# Shaping a minibinder against a peptidylprolyl isomerase

A phenylalanine on one strand of the target, a peptidylprolyl isomerase from Pseudomonadota, meets both the helix and the first strand of a 65-residue minibinder. Every complex described here is a model, and every binding outcome is a prediction drawn from those models rather than a measurement.

Target sequence: MSTIQPDSLVTLNVRIAHAESGTVMFSSFEATPMTLKLGTGELMPAIESRLIGLSAGHRETFQLASGEAFGPYRDELVEKVDRQHVPAGMDLAEDTVFAFTAPDGSQYPGLVRQLTEAYALVDFNHPLAGHAVSVEVEVIGAI

Starting binder: SKRKIQVLVVLLNPSPKEVQRRIFMALSFLRDMFGPNIRLTPRVRRIKYPDGGVRVEILVDVEFQ

Computed backbone of the complex, before any changes:
């Protein structure tokens, strides 16, 4: 009977996939339903807003356009990292994600696109940047 | 009290590079979905079948801080 409100405690299953390929990023359906408190900032607004008004037993698949999800692919986030600045002992490999340290000490994951003797071409984009995602939800309960 | 959520990625006969990429993709999405105040703990389990096939399960625990 209860419908999801902006401050509801919601129990649901969710499956996230790349919209075009269908590649599943993760799923709770094969694990356990998740319980989330809406209105707390714990859930991204684009998904949270789509839950409002749904009730137990509702099952739906919707898409988030790239602007609603992770934004556009940004060419400026593909950077050449000088190999002499890569810590000794970090064995870089193509198509592998590594943690890179920025000048301010922050660490960022980056995918090595190309590895040469002089540099590593590293992609710091979110892996879903520029892509729409498919969100499948099944509402188990709301209070 | 603090909540813990679990999600799963299932891969059939994946390469090691595919497993690594799929962990990265799952963690990246979960961090955006649930924001910065979470701790993510991925665990990998391999299940070998008699016919030689391999199922890899990536279980990610999401702990809200």
């Amino acid at each position: 009977m209860s419908t999801i409100q902006p401050d509801s405690l919601v129990t649901l299953n969710v499956r996230i996939a790349h919209a075009e390929s269908g590649t599943v990023m993760f799923s709770s359906f094969e694990a356990t339903p998740m319980t989330l408190k809406l209105g707390t900032g714990e859930l991204m607004p684009a998904i949270e807003s789509r839950l409002i008004g749904l009730s137990a037993g509702h099952r739906e698949t919707f898409q988030l356009a790239s602007g609603e999800a992770f934004g556009p692919y940004r060419d400026e986030l593909v950077e050449k990292v000088d190999r002499q600045h890569v810590p000794a002992g970090m064995d870089l490999a193509e198509d592998t994600v590594f943690a890179f340290t920025a000048p301010d000490g922050s660490q960022y994951p980056g995918l090595v696109r190309q590895l040469t003797e002089a540099y590593a071409l590293v992609d710091f984009n979110h892996p879903l940047a520029g892509h729409a995602v498919s969100v499948e939800v099944e509402v188990i309960g709301a209070i | 009290s603090k909540r813990k959520i679990q999600v799963l990625v299932v891969l059939l006969n994946p390469s090691p590079k595919e497993v690594q990429r799929r962990i990265f993709m799952a963690l990246s999405f979960l961090r955006d979905m649930f924001g910065p105040n979470i701790r993510l703990t991925p665990r990998v389990r391999r299940i070998k079948y008699p016919d030689g096939g391999v199922r890899v399960e990536i279980l990610v625990d999401v702990e809200f801080q």

That phenylalanine is target Phe26. The binder's helix also reaches target Val97, His126 and Pro127, while its first strand forms a backbone hydrogen bond with target Ser27. Each mutant is made from the current lead, initially the starting binder, and compared with it.

## 1. Position 28

Mutating serine 28 to phenylalanine is predicted to be very harmful. The serine, on the binder's helix, rests against target His126 and Pro127. The mutant cannot be placed reliably on the target, which suggests that this loop leaves too little room for a ring.

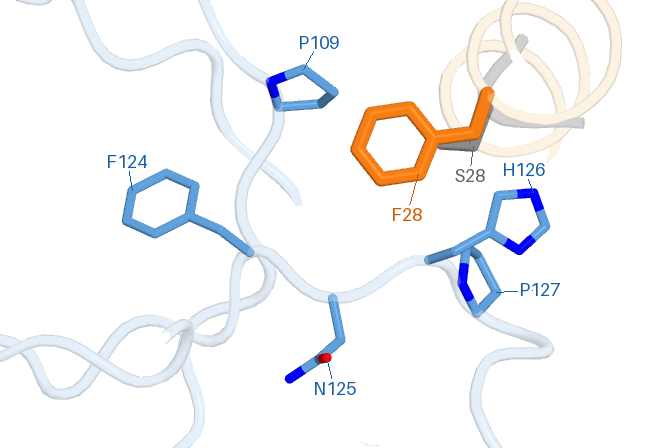
Serine 28 (gray) to phenylalanine (orange), with target residues including His126 and Pro127 in blue. Dashes in these pictures mark polar contacts in a single prediction; the description keeps to bonds found in a majority of the models.

## 2. Position 33

With methionine 33 changed to leucine, the mutant comes out far behind in the prediction. This helix methionine nestles among target Val14, Phe26, Leu43, Met44 and Ile47, and its backbone hydrogen-bonds to that of Met44. No dependable complex emerges with leucine, whose shorter, branched side chain may fit the pocket poorly.

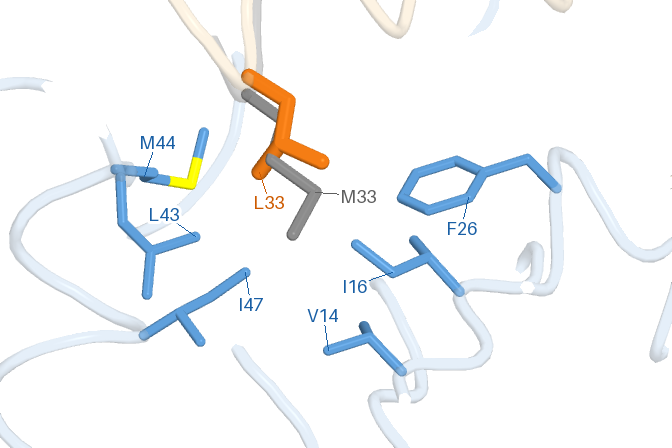
Methionine 33 to leucine, among target Val14, Phe26, Met44 and Ile47.

## 3. Position 25

The mutation of methionine 25 to phenylalanine is predicted to be strongly harmful. From the helix, binder Met25 lies against the target's own Met25 and Pro127. The mutant's placement is uncertain; a rigid ring may be unable to follow a surface that a flexible chain can.

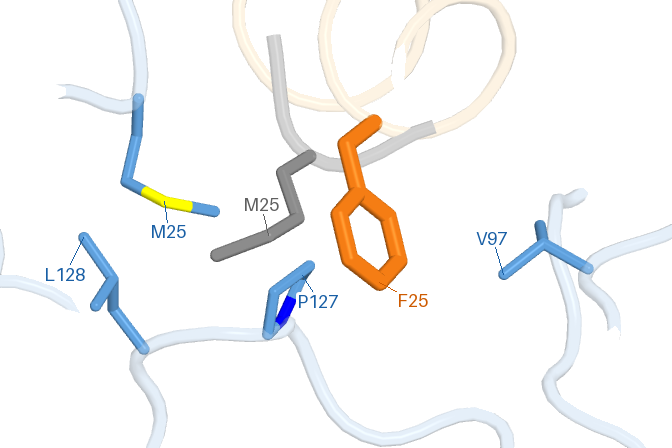
Methionine 25 to phenylalanine, near target Met25, Val97 and Pro127.

## 4. Position 25

Changing methionine 25 to threonine is predicted to be harmful, though less severely. Again the model settles on no clear complex. Threonine may be too short to span target Met25 and Pro127, so the two substitutions together suggest a need for both reach and flexibility.

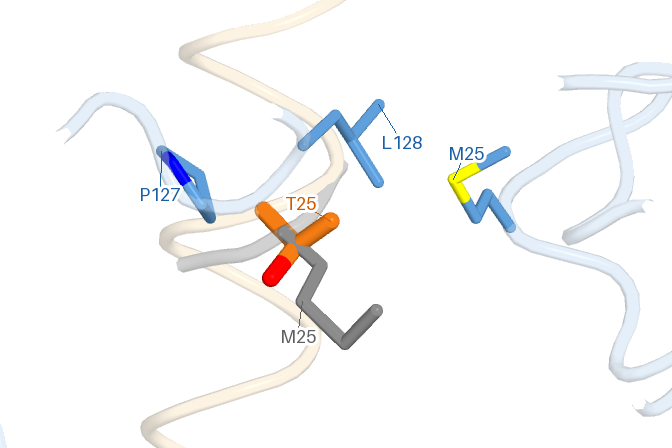
Methionine 25 to threonine, near target Met25, Pro127 and Leu128.

## 5. Position 32

The aspartate 32 to asparagine mutant comes out far behind in the prediction. The helix aspartate touches target Phe70 and hydrogen-bonds to target His126. Asparagine keeps the shape and removes the charge, but without a trustworthy model of the complex the cause remains open.

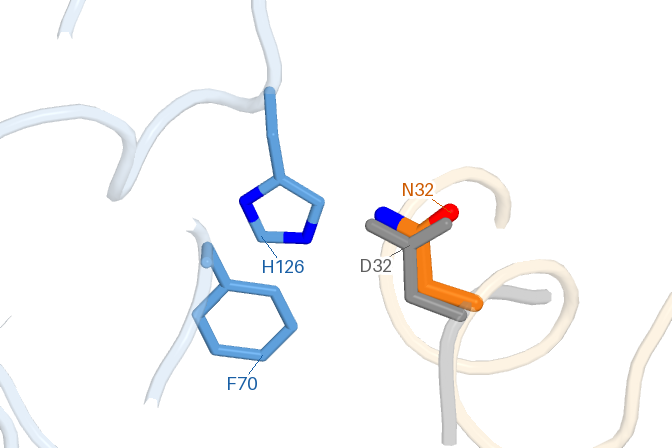
Aspartate 32 to asparagine, beside target Phe70 and His126.

## 6. Positions 30 and 32

Together, leucine 30 to tryptophan and aspartate 32 to tyrosine are predicted to be very harmful. In the current lead, these helix residues meet target Phe26 (Leu30) and target Phe70 and His126 (Asp32). The mutant finds no convincing fit. Crowding by the rings is plausible, but neither mutation can be singled out.

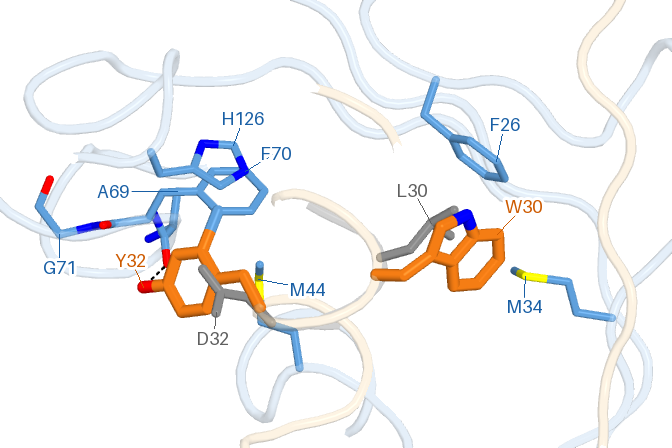
Leucine 30 to tryptophan and aspartate 32 to tyrosine, with target Phe26, Phe70 and His126.

## 7. Position 5

Mutating isoleucine 5 to alanine is predicted to be helpful. Either side chain, on the binder's first strand, touches target Met34. With alanine, binder Gln6 gains backbone hydrogen bonding to target Thr32, and binder Arg3 settles against target Thr35. The smaller residue probably lets the strand approach more closely. This mutant becomes the current lead.

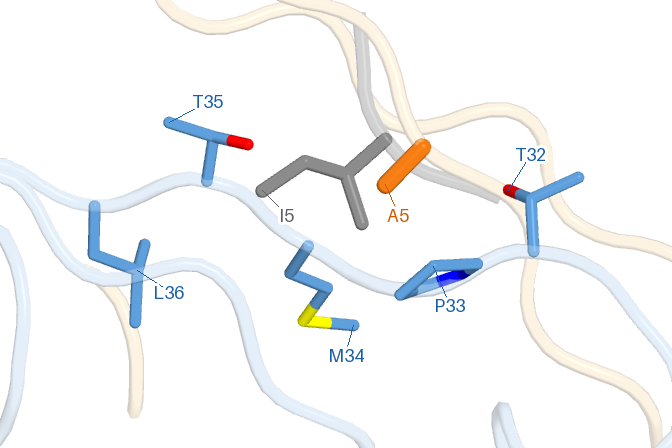
Isoleucine 5 to alanine, alongside target Thr32, Met34 and Thr35.

## 8. Position 30

With leucine 30 changed to alanine, the binder comes out far behind in the prediction. The leucine leans on target Phe26, which a lone methyl group probably cannot cover. The mutant has no well-defined position on the target.

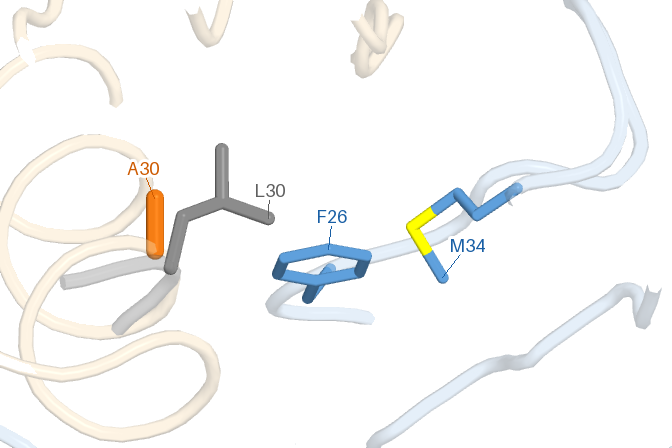
Leucine 30 to alanine, near target Phe26 and Met34.

## 9. Positions 3 and 64

Pairing arginine 3 to asparagine with phenylalanine 64 to histidine is predicted to be highly harmful. Arg3, in a binder loop, forms a salt bridge with target Glu42 and a hydrogen bond to the backbone of target Thr35. Phe64, on the binder's third strand, contacts target Leu36 and Glu42. The new complex is too uncertain to interpret; lost charge, lost hydrophobic surface or both could matter.

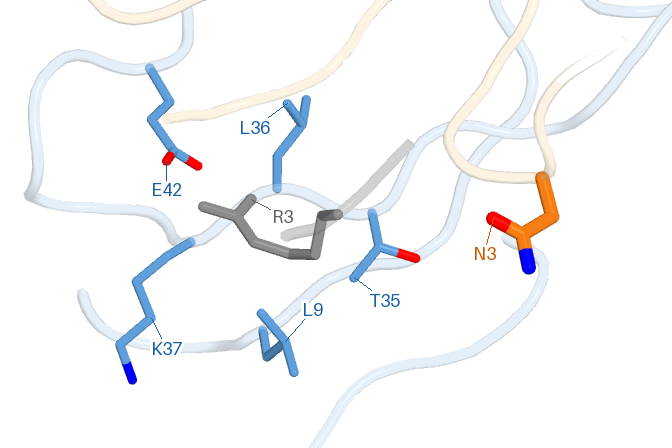
Arginine 3 to asparagine, overlaid on the earlier design's pose, with target Thr35, Leu36 and Glu42.

## 10. Positions 24 and 34

Combining phenylalanine 24 to tyrosine with phenylalanine 34 to leucine puts the mutant far ahead in the prediction. Both sit on the binder's helix. Tyr24 keeps the contacts with target Val97 and Pro109, reaches Pro127 and hydrogen-bonds to the backbone of Asn125, presumably through its added hydroxyl. Leu34 retains target Met34 and Leu36 but gives up Leu43.

The new hydrogen bond is an attractive explanation, although neither mutation is tested alone. Both join Ala5 in the current lead.

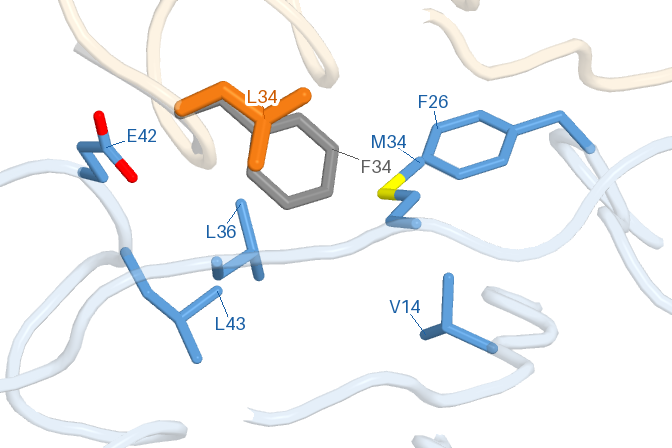
Phenylalanine 34 to leucine, among target Met34, Leu36 and Leu43.

## 11. Position 5

Changing alanine 5 to leucine is predicted to be very harmful. Leucine still touches target Met34, and some contacts appear elsewhere, including binder Arg21 against target Asp95. However, binder Arg3 no longer rests against target Thr35, and binder Leu34 loses target Met34. Since isoleucine also trails alanine, bulk here seems to disturb the neighboring fit.

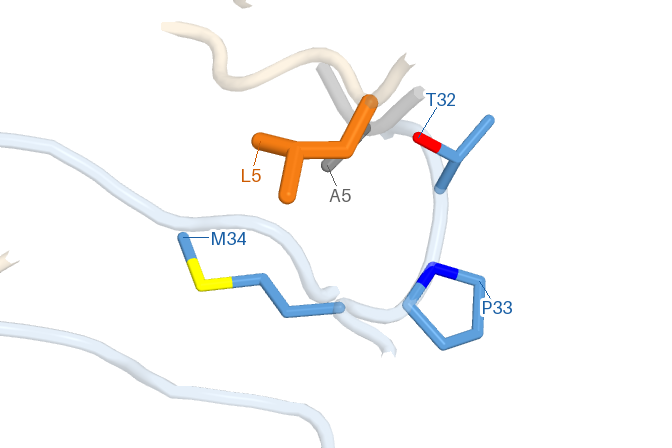
Alanine 5 to leucine, beside target Thr32, Pro33 and Met34.

## 12. Positions 3 and 34

A mutant carrying arginine 3 to asparagine and leucine 34 to histidine comes out far behind in the prediction. Its binding arrangement is unresolved. Asparagine cannot keep the salt bridge to target Glu42, and histidine brings polarity to a position facing hydrophobic target Met34 and Leu36. Either could be responsible.

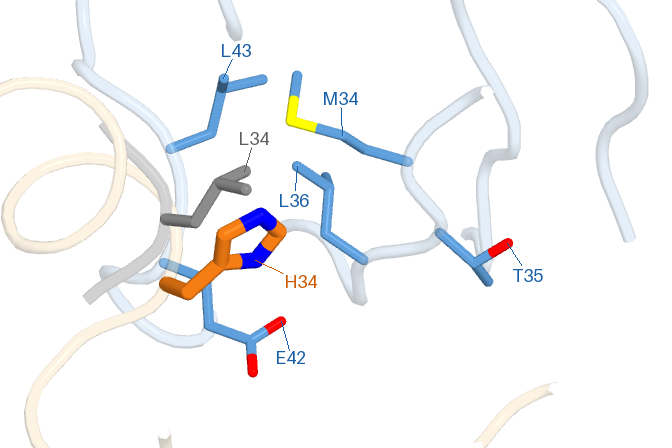
Leucine 34 to histidine, near target Met34, Leu36 and Glu42.

## 13. Positions 26 and 30

Alanine 26 to leucine, together with leucine 30 to aspartate, is predicted to be strongly harmful. On the helix, Ala26 only grazes target Met25 and Phe26, while binder Leu30 sits against the latter. No reliable complex results. A charge beside the aromatic ring could be costly, as could extra bulk at binder position 26.

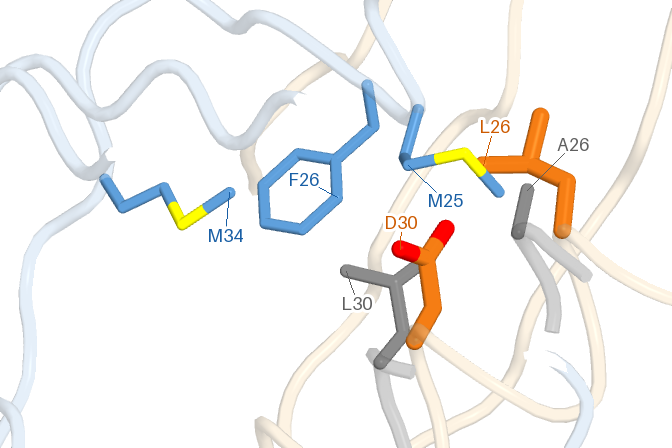
Alanine 26 to leucine and leucine 30 to aspartate, with target Met25, Phe26 and Met34.

## 14. Positions 24 and 32

The combination of tyrosine 24 to serine and aspartate 32 to threonine is predicted to be harmless, with no clear gain, so the current lead stays. Binder Ser24 makes no lasting contact, and binder Gln20 lets go of target Val97. Binder Thr32 keeps target Phe70 but lacks the hydrogen bond to His126, while binder Gln6 gains packing against the target's Thr32.

These contacts do not explain the even result. It cautions against treating either the tyrosine's hydrogen bond or the aspartate's charge as essential.

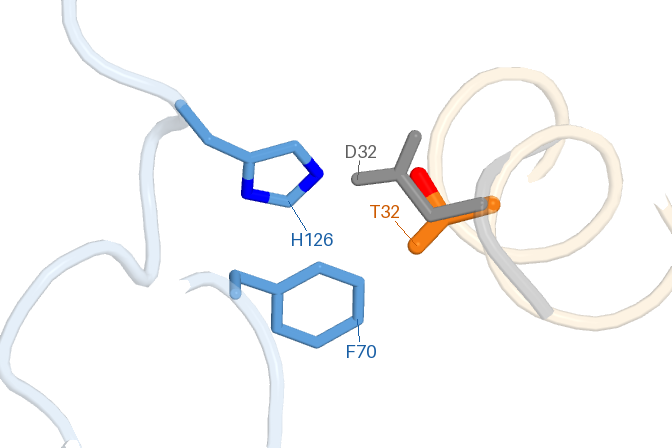
Aspartate 32 to threonine, beside target Phe70 and His126.

## 15. Position 29

The phenylalanine 29 to valine mutant comes out ahead in the prediction. At this helix position, valine keeps target Ile16, Phe26, Phe70 and Leu128, and trades target Val133 for Met25. Binder Met33 also gains contact with target Val14, suggesting that a compact residue lets the helix seat better. Val29 enters the current lead.

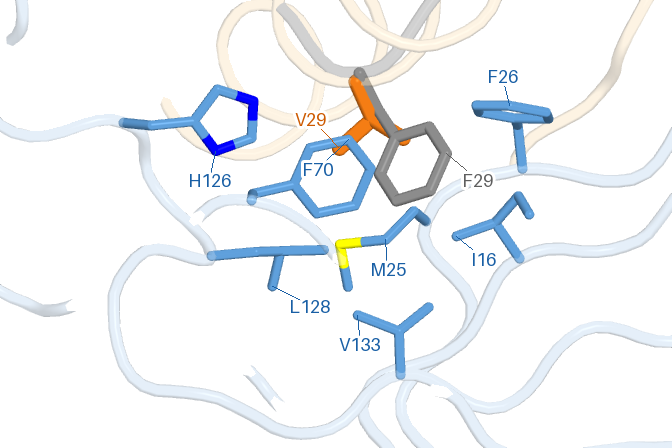
Phenylalanine 29 to valine, among target Ile16, Met25, Phe26, Phe70, Leu128 and Val133.

## 16. Positions 10 and 29

With valine 10 changed to threonine and valine 29 to isoleucine, the mutant comes out about level in the prediction. Position 10, on the binder's first strand, has no persistent target contact in either form. Binder Ile29 keeps most of valine's partners but loses target Ile16, and binder Met33 loses target Val14. The pair seems tolerated but is not carried forward.

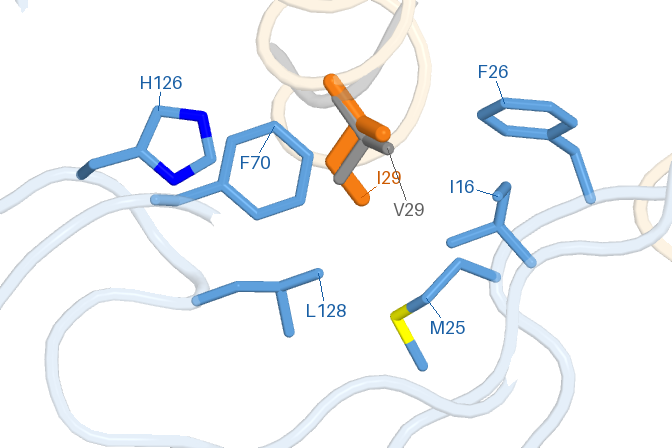
Valine 29 to isoleucine, among target Ile16, Met25, Phe26, Phe70 and Leu128.

## The resulting design

The best design carries isoleucine 5 to alanine, phenylalanine 24 to tyrosine, phenylalanine 29 to valine and phenylalanine 34 to leucine. It comes out far ahead of the start in the prediction, with a confidently modeled interface.

Final binder: SKRKAQVLVVLLNPSPKEVQRRIYMALSVLRDMLGPNIRLTPRVRRIKYPDGGVRVEILVDVEFQ

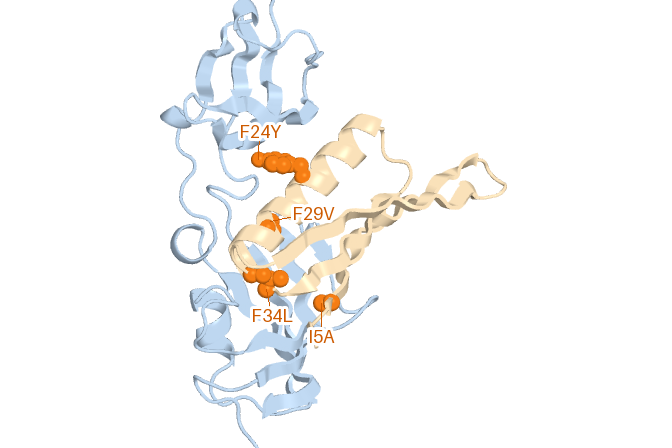
The final complex, with the target pale blue, the binder pale orange and side chains that differ from the start as orange spheres.

## What this target wants

The predictions favor a helix with a closely fitted hydrophobic face around target Phe26. On the binder, that means flexible methionines at 25 and 33, a compact aliphatic residue at 29 and leucine at 30. Tyrosine at 24 and leucine at 34 are favored as a pair.

Small side chains are preferred at binder position 28, against the target's His126 loop, and at position 5, where alanine appears to help the backbones meet. Binder Arg3 and Phe64 are sensible to keep, though neither is tested alone. Position 32 favors aspartate over asparagine, with threonine tolerated in one combination.

The predictions discourage bulk at binder positions 5 and 28, a ring or short side chain at 25, leucine at 33 and trimming at 30. More tentatively, they argue against polar residues at 30 and 34, which face the target's hydrophobic surface.